The target is the antitoxin HicB from Actinomycetaceae, or possibly one domain of it. Its binding site spans a set of strands and an adjacent helix, where exposed aromatic and methionine side chains lie among charged, mostly acidic residues.

Target sequence: MRVMIDVKLNRSGKWWAAEVPVGDRTFYTQGRDLAEVKMMAEDVLKMCAEDETLPNPESMEVNLVLPRAFAADIAAYRSDQEAAQVAAEKSRKTQSTLVVRLRGEGVKVADIAAMLGITKGRVSQLAKA

The starting design is a helical minibinder of 84 residues: DEREAKMLLAALEFFIKKVKRALKKGKITKEELKHYKERLKEQMEEMEKQLEKMKDEELRKEFKEVLEEAEEVLEELEEAEKKQ

Predicted starting complex, target first:
Amino acid sequence: MRVMIDVKLNRSGKWWAAEVPVGDRTFYTQGRDLAEVKMMAEDVLKMCAEDETLPNPESMEVNLVLPRAFAADIAAYRSDQEAAQVAAEKSRKTQSTLVVRLRGEGVKVADIAAMLGITKGRVSQLAKA
Amino acid sequence: DEREAKMLLAALEFFIKKVKRALKKGKITKEELKHYKERLKEQMEEMEKQLEKMKDEELRKEFKEVLEEAEEVLEELEEAEKKQ
Repeated sequence: MRVMIDVKLNRSGKWWAAEVPVGDRTFYTQGRDLAEVKMMAEDVLKMCAEDETLPNPESMEVNLVLPRAFAADIAAYRSDQEAAQVAAEKSRKTQSTLVVRLRGEGVKVADIAAMLGITKGRVSQLAKA
Repeated sequence: DEREAKMLLAALEFFIKKVKRALKKGKITKEELKHYKERLKEQMEEMEKQLEKMKDEELRKEFKEVLEEAEEVLEELEEAEKKQ
């Protein structure tokens, strides 16, 4: 079972500055990019293990935690992305329901295709549902 | 600010410890030597820039002490590189 170590990141000039919590201590390191700073944080764990203050470093996984300013913007992006995905799913369900209803009212396949901006083949496919 | 300066100091101190440990073990590749030298120089440069802006005399003293130690380790790395 892996234990996640939350490594807090901040921008410091051209560096990602990292706070690495190990037990009651906090170690500091830095890297020029996210891959390097993760590697440096892993080195902190390895060196703590060499000092026998951290058992089983291989069972631990570094999780990079972005600064709050970045995290808020990224969360907003992810929320928008999810909303777009949900809207697309709703549109597909609405499309199917609408095709079935319009066919039931006697609307020709060609007219439904024109009204919804889809192919006649797609209308026929949705109508079989 | 003061927190950023202290984090930079702690990061260099850790890197120095890492490099010293690697030198003591005596199994450093040529690629590792170049990497350690380049990184040490970059971290020292950043600390020197911070030192130019720093007003806290106690923290300035700490920076100068760690920079001096970093210079000594850099010389050790250069000597190790020449022997390879």

All structures and effects described here come from a structural model, so they are plausible predictions that no experiment has checked.

The binder's first helix runs from the target's strands, around Glu19 and Tyr28, across to its helix, around Met47. The binder's second helix meets the target's Trp15, Arg32 and Glu36. Each mutant is made from, and compared with, the best design so far, called the template.

A10L+K17L is predicted to bind about as tightly as the starting design, which remains the template. Leu10 rests against the target's Tyr28 as alanine did. Leu17 keeps the lysine's contact with the target's Met47 but gives up its salt bridge to Asp51. That bridge may be dispensable, although the larger residue at 10 could be masking a loss.

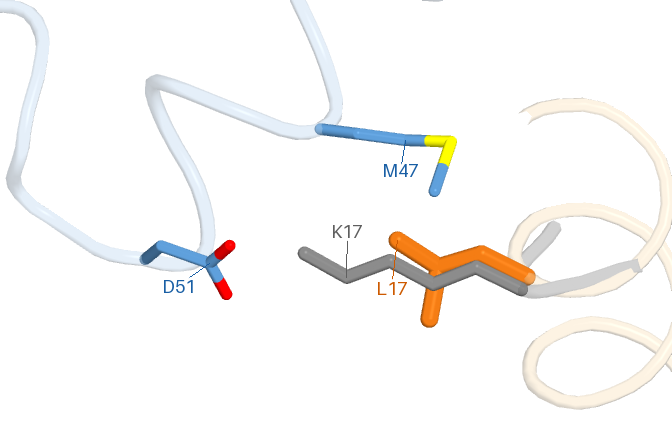
K17L beside the target's Met47 and Asp51, with the old side chain in gray, the new one in orange and target residues in blue. These views use one predicted model apiece and draw its polar contacts as dashes; only those that persist from model to model count as bonds in the text.

K25E+E42D also leaves predicted binding essentially unchanged. The binder's Lys25 paired with the target's Glu50, and Glu25 now puts a like charge there. The shorter Asp42 retains both the salt bridge to the target's Arg32 and the contact with Trp15. The charge reversal appears tolerable, at least in this combination.

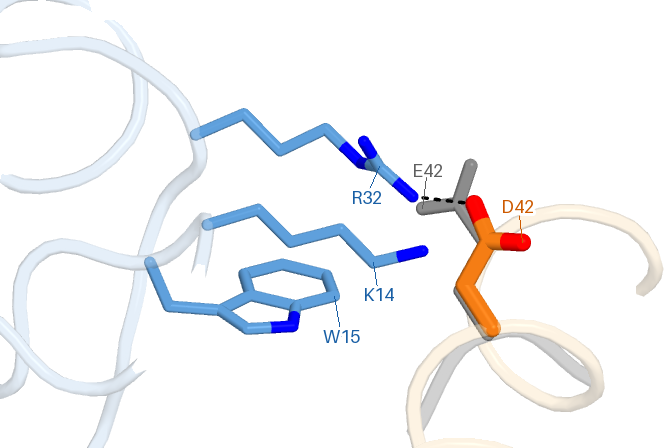
E42D with the target's Lys14, Trp15 and Arg32.

K18E is expected to be a much weaker binder. In the template, Lys18 lies against Asp43 and Met47 on the target's helix and forms a salt bridge with Asp43. The mutant has no reliable modelled pose, so its contacts are unknown, but an acid at this position would both lose the bridge and face another acid.

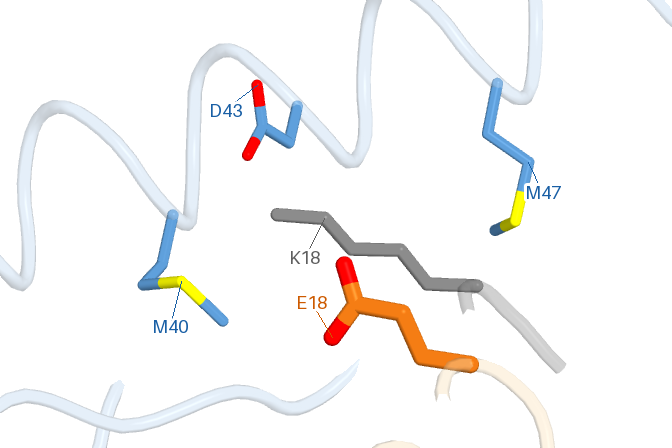
K18E with the target's Met40, Asp43 and Met47.

K18V, too, is predicted to bind far more weakly, and again the model cannot place the binder with confidence. Valine is neutral, so repulsion cannot be the whole explanation at this position. Lysine probably matters for what it supplies: a long aliphatic stem to lie along the target's Met47 and a positive tip for Asp43.

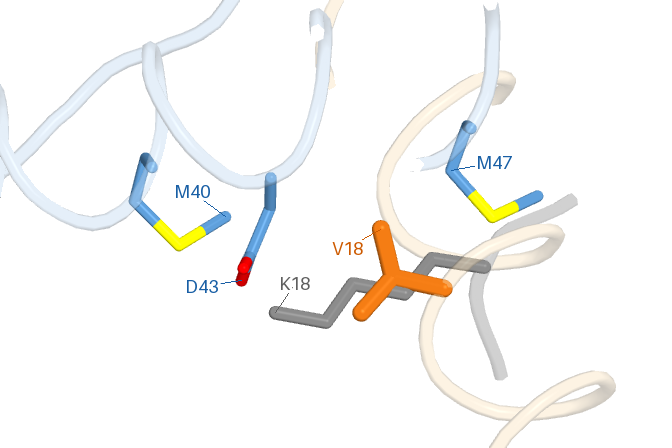
K18V with the target's Met40, Asp43 and Met47.

R3F+E42K is expected to be a far weaker binder, with no dependable pose. The mutations remove the salt bridges from the binder's Arg3 to the target's Glu19 and from its Glu42 to the target's Arg32. Lys42 would also bring a positive charge close to that arginine. This is a plausible cause, but the two changes cannot be separated.

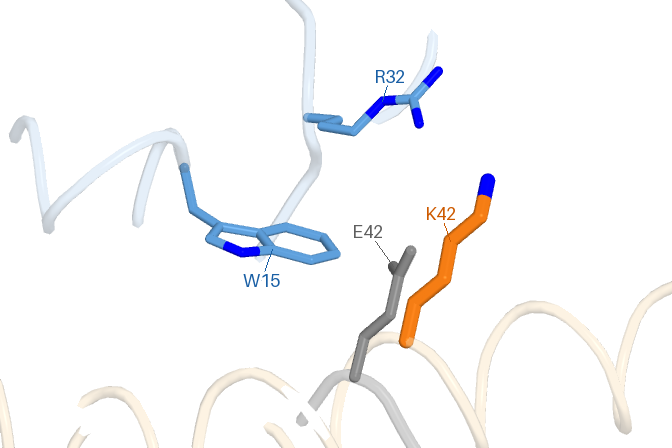
E42K with the target's Trp15 and Arg32.

With F14Y, the design is predicted to bind much more weakly. The binder's Phe14 sits against the target's Val44 and Met47, and adding a single hydroxyl leaves the binding mode uncertain. The likely reading is a snug, nonpolar spot that has no room for the extra oxygen or cannot repay the cost of stripping water from it.

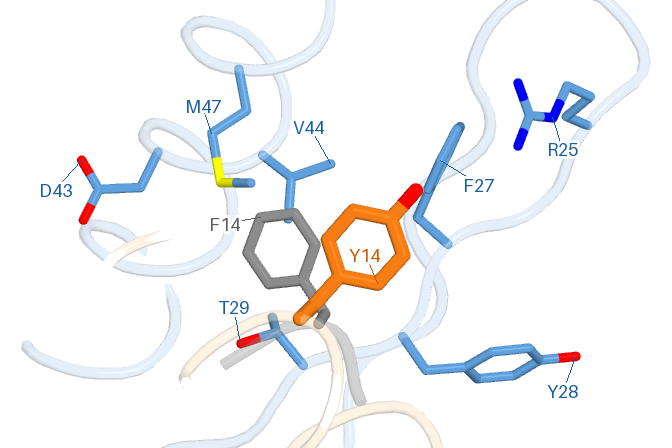
F14Y among target residues including Tyr28, Asp43, Val44 and Met47.

L8F+A10S makes no appreciable difference to predicted binding. Leu8 only grazes the target's Gln30, whereas Phe8 lies properly against it, and Ser10 keeps the contact with the target's Tyr28. The added aromatic surface brings no net gain, and position 10 now appears to accept serine as well as alanine or leucine.

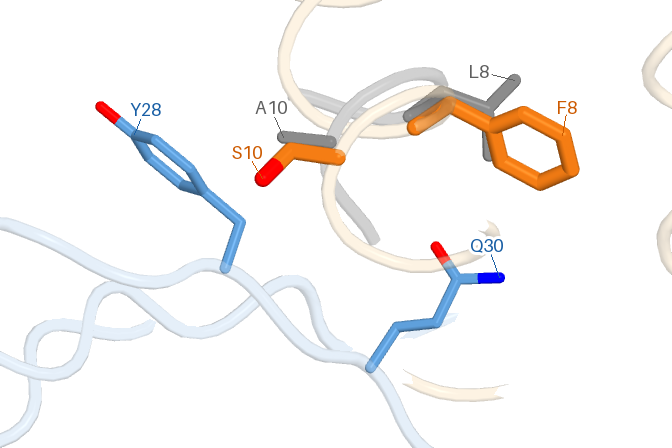
L8F and A10S with the target's Tyr28 and Gln30.

E4D+K18F is expected to be a weaker binder, and its placement is doubtful. The binder's Glu4 hydrogen-bonds to the target's Ser12, which a shorter aspartate may struggle to reach. Phe18 offers nonpolar surface but no charge for the target's Asp43. The result fits the other losses at position 18, though Asp4 may contribute.

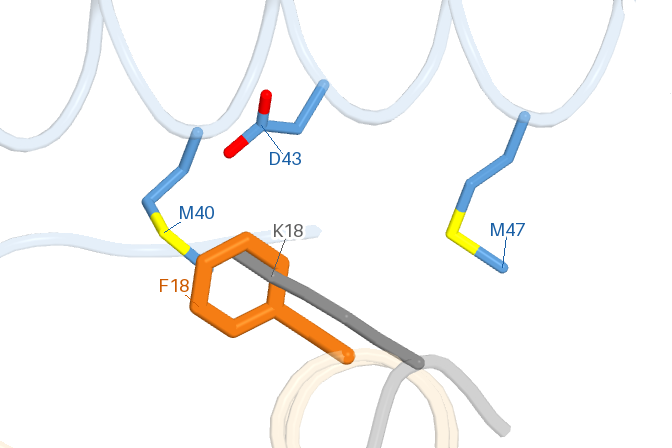
K18F with the target's Met40, Asp43 and Met47.

K17R+R21A is predicted to bind more weakly than the template. Arg17 preserves the lysine's contacts with the target's Met47 and Asp51, while Ala21 makes no lasting contact. The original Arg21 lay on Met47, hydrogen-bonded to its backbone and formed salt bridges with Glu50 and Asp51. Losing these is the likelier cause, though neither mutation is tested alone.

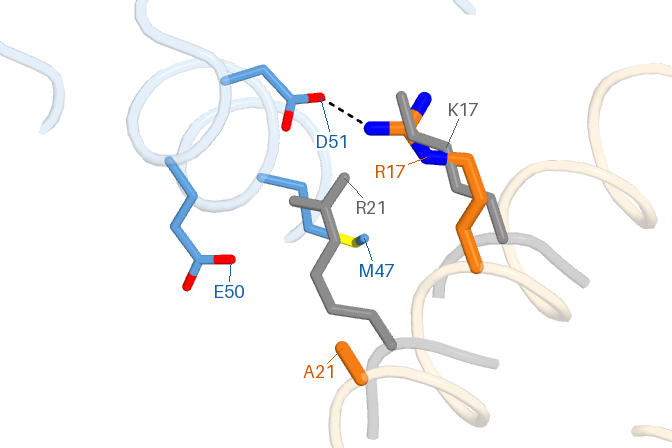
K17R and R21A with the target's Met47, Glu50 and Asp51.

R3H is expected to bind about as well as the template. The salt bridge from the binder's Arg3 to the target's Glu19 gives way to a marginal touch from histidine. This ion pair, near the start of the binder's first helix, seems to contribute little.

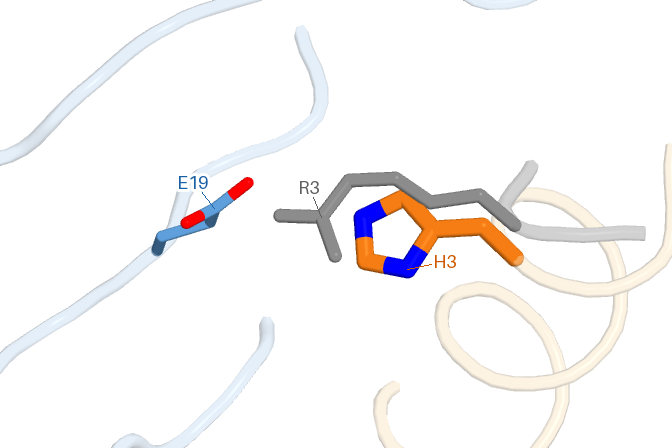
R3H with the target's Glu19.

For R3I+R21K, the prediction is a weaker binder with no well-defined pose. Ile3 cannot pair with the target's Glu19, although histidine loses that bridge without harm. Lys21 keeps the positive charge but lacks arginine's broad guanidinium group, which can engage the target's Glu50 and Asp51 together. Suspicion therefore falls on position 21, without clearing isoleucine.

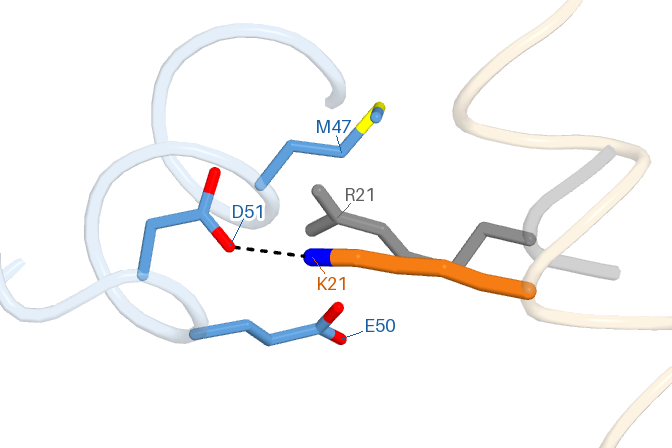
R21K with the target's Met47, Glu50 and Asp51.

K25N has no real effect on predicted binding. Asn25 drops the salt bridge to the target's Glu50 and finds no steady partner in its place. Along with the earlier glutamate mutant, this suggests that the binder's position 25 lies at a forgiving edge of the interface.

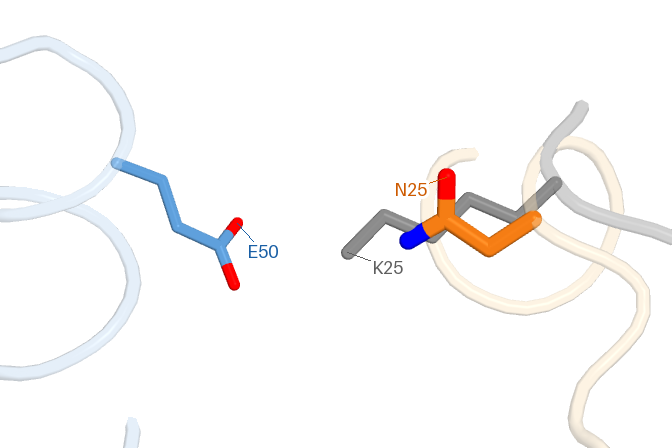
K25N with the target's Glu50.

K17H+Q43L is predicted to bind more weakly, and the model is unsure how it docks. Histidine replaces the lysine that reached the target's Met47 and Asp51, and leucine replaces the binder's Gln43, which lay against the target's Trp15. Since leucine at 17 was tolerated, the missing salt bridge seems an insufficient explanation. The ring at 17 or the loss of a polar amide at 43 could be responsible.

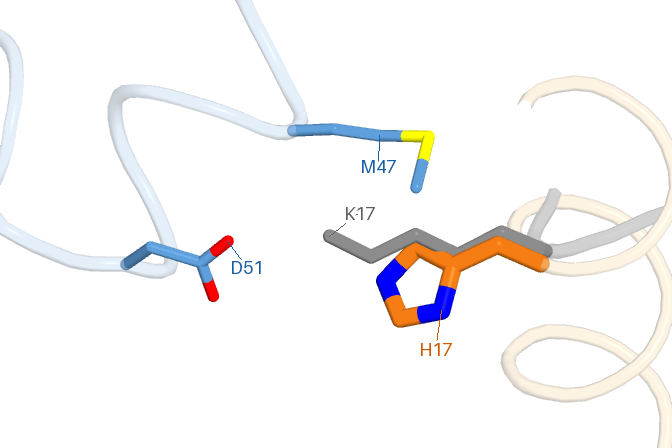
K17H with the target's Met47 and Asp51.

R39F is expected to be a stronger binder and becomes the template. Arg39, on the binder's second helix, made a hydrogen bond to the backbone of the target's Gln30 and a salt bridge to Glu36, and it touched Met40. Phe39 trades the polar bonds for packing against Trp15, Gln30, Glu36 and Met40. Elsewhere, the binder's Glu4 no longer packs against Ser12, and its Arg21 loses the hydrogen bond to the Met47 backbone. The gain despite these losses suggests that the space between the target's tryptophan and methionine suits an aromatic ring better than a charged group.

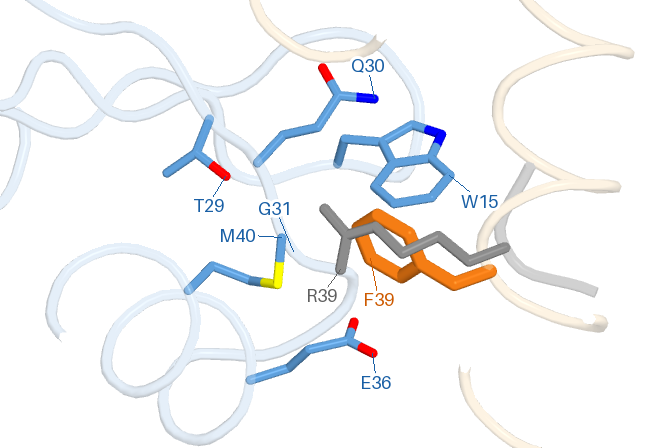
R39F among target residues including Trp15, Gln30, Glu36 and Met40.

L8F+K18Y is predicted to bind far more weakly than this new template, with no trustworthy pose. Phe8, next to the target's Gln30, was tolerated in an earlier mutant, which points toward Tyr18. Like the other replacements for Lys18, tyrosine cannot form a salt bridge with the target's Asp43.

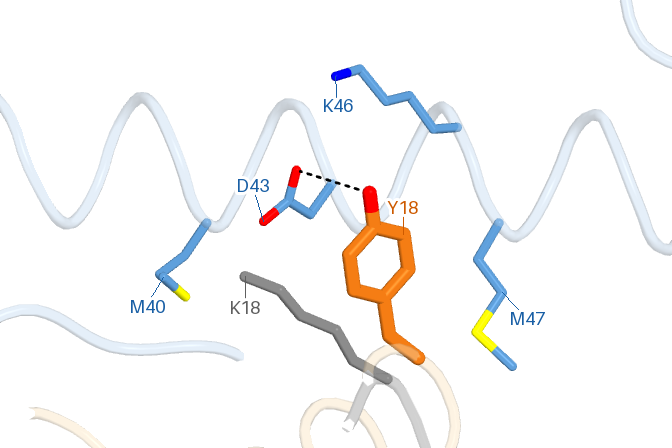
K18Y with the target's Met40, Asp43, Lys46 and Met47.

E42M leaves the expected binding strength about where it is. Met42 lies against the target's Trp15 and Arg32 without the glutamate's salt bridge, and the binder's Phe39 picks up a contact with Gly31. Nonpolar packing may be making up for the lost ion pair, so an acid at 42 appears optional.

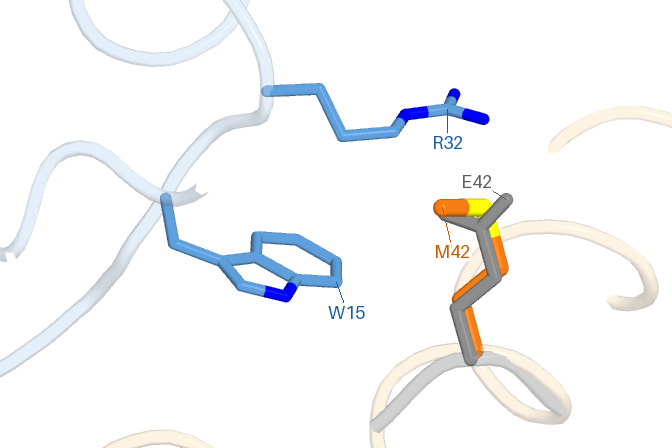
E42M with the target's Trp15 and Arg32.

E42D+A70G is predicted to bind more tightly and takes over as the template. Asp42 keeps the contact with the target's Trp15 and forms salt bridges with Lys14 as well as Arg32, while the binder's Glu4 regains its packing against Ser12. Position 70, on the binder's third helix, has no steady target contact as alanine or glycine. The added bridge is an appealing explanation, but E42D gave no gain when paired with K25E before Phe39 was present, and an indirect effect of Gly70 cannot be excluded.

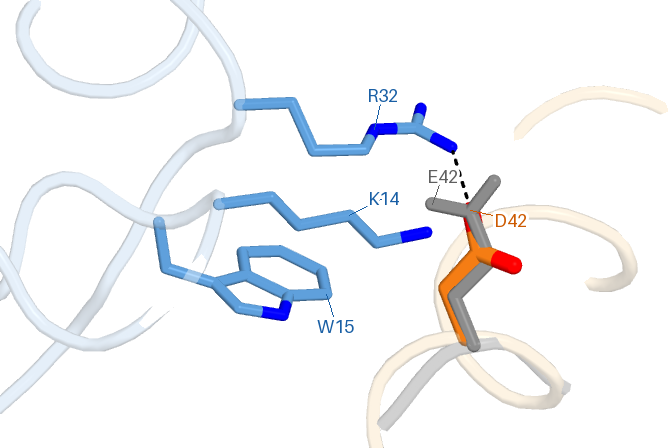
E42D with the target's Lys14, Trp15 and Arg32.

R3K is expected to be neither a stronger nor a weaker binder. Although lysine keeps the charge, it only brushes the target's Glu19 where arginine formed a salt bridge. As with histidine, losing that bridge appears to cost little.

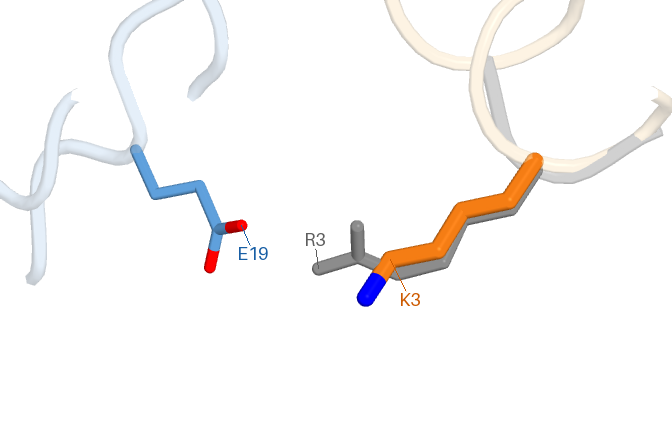
R3K with the target's Glu19.

L8H+K17E is expected to be a stronger binder and is adopted as the template. Where Leu8 scarcely reached the target's Gln30, His8 hydrogen-bonds to Ser12 and Gln30 and lies against Trp15. Glu17 keeps the contact with the target's Met47 but loses the bridge to Asp51. The binder's Met7 also gains contact with the target's Ala17, and its Phe14 with Met40 and Asp43. A ring that can hydrogen-bond plausibly suits this partly polar strand surface, though the gain belongs to the pair of mutations.

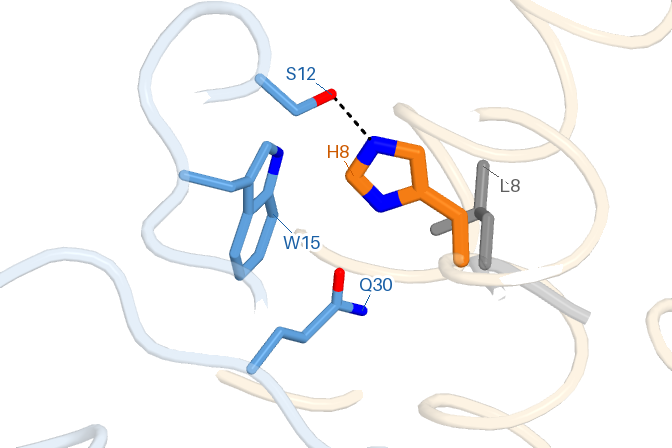
L8H with the target's Ser12, Trp15 and Gln30.

The best design overall is therefore L8H+K17E+R39F+E42D+A70G. It is predicted to bind far more tightly than the starting design, and its interface is modelled with confidence.

Final sequence: DEREAKMHLAALEFFIEKVKRALKKGKITKEELKHYKEFLKDQMEEMEKQLEKMKDEELRKEFKEVLEEGEEVLEELEEAEKKQ

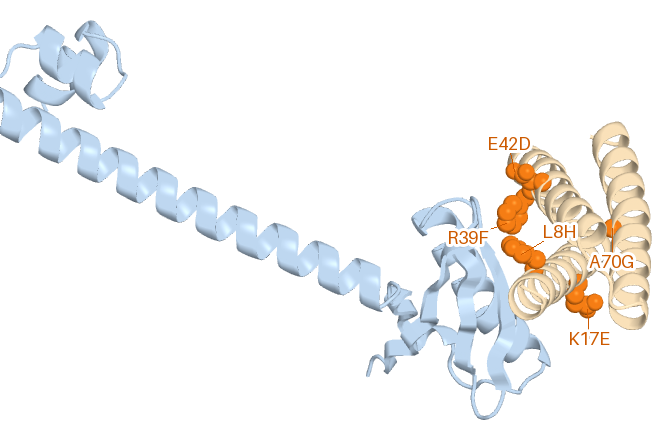
The final complex, with the target in pale blue, the binder in pale orange and the side chains that differ from the start as orange spheres.

Against the target's helix, the predictions favor keeping the binder's Phe14 on Val44 and Met47, and its Lys18 paired with Asp43. Tyrosine at 14 and acidic, small hydrophobic or aromatic residues at 18 are best avoided. Arg21, facing the target's Glu50 and Asp51, also looks worth keeping, although it is only ever changed in double mutants.

Around the target's Trp15, the predictions favor phenylalanine at binder position 39, the one gain traced to a single mutation. With less certainty, they favor histidine at 8 to bond with the target's Ser12 and Gln30, and aspartate at 42 to meet its Lys14 and Arg32. A positive charge at 42 looks risky, as does replacing the binder's Gln43, which hydrogen-bonds to the target's Gln30 in the final design. Binder positions 3, 10, 17 and 25 each accept several side chains, and the salt bridges made from 3, 17 and 25 appear expendable.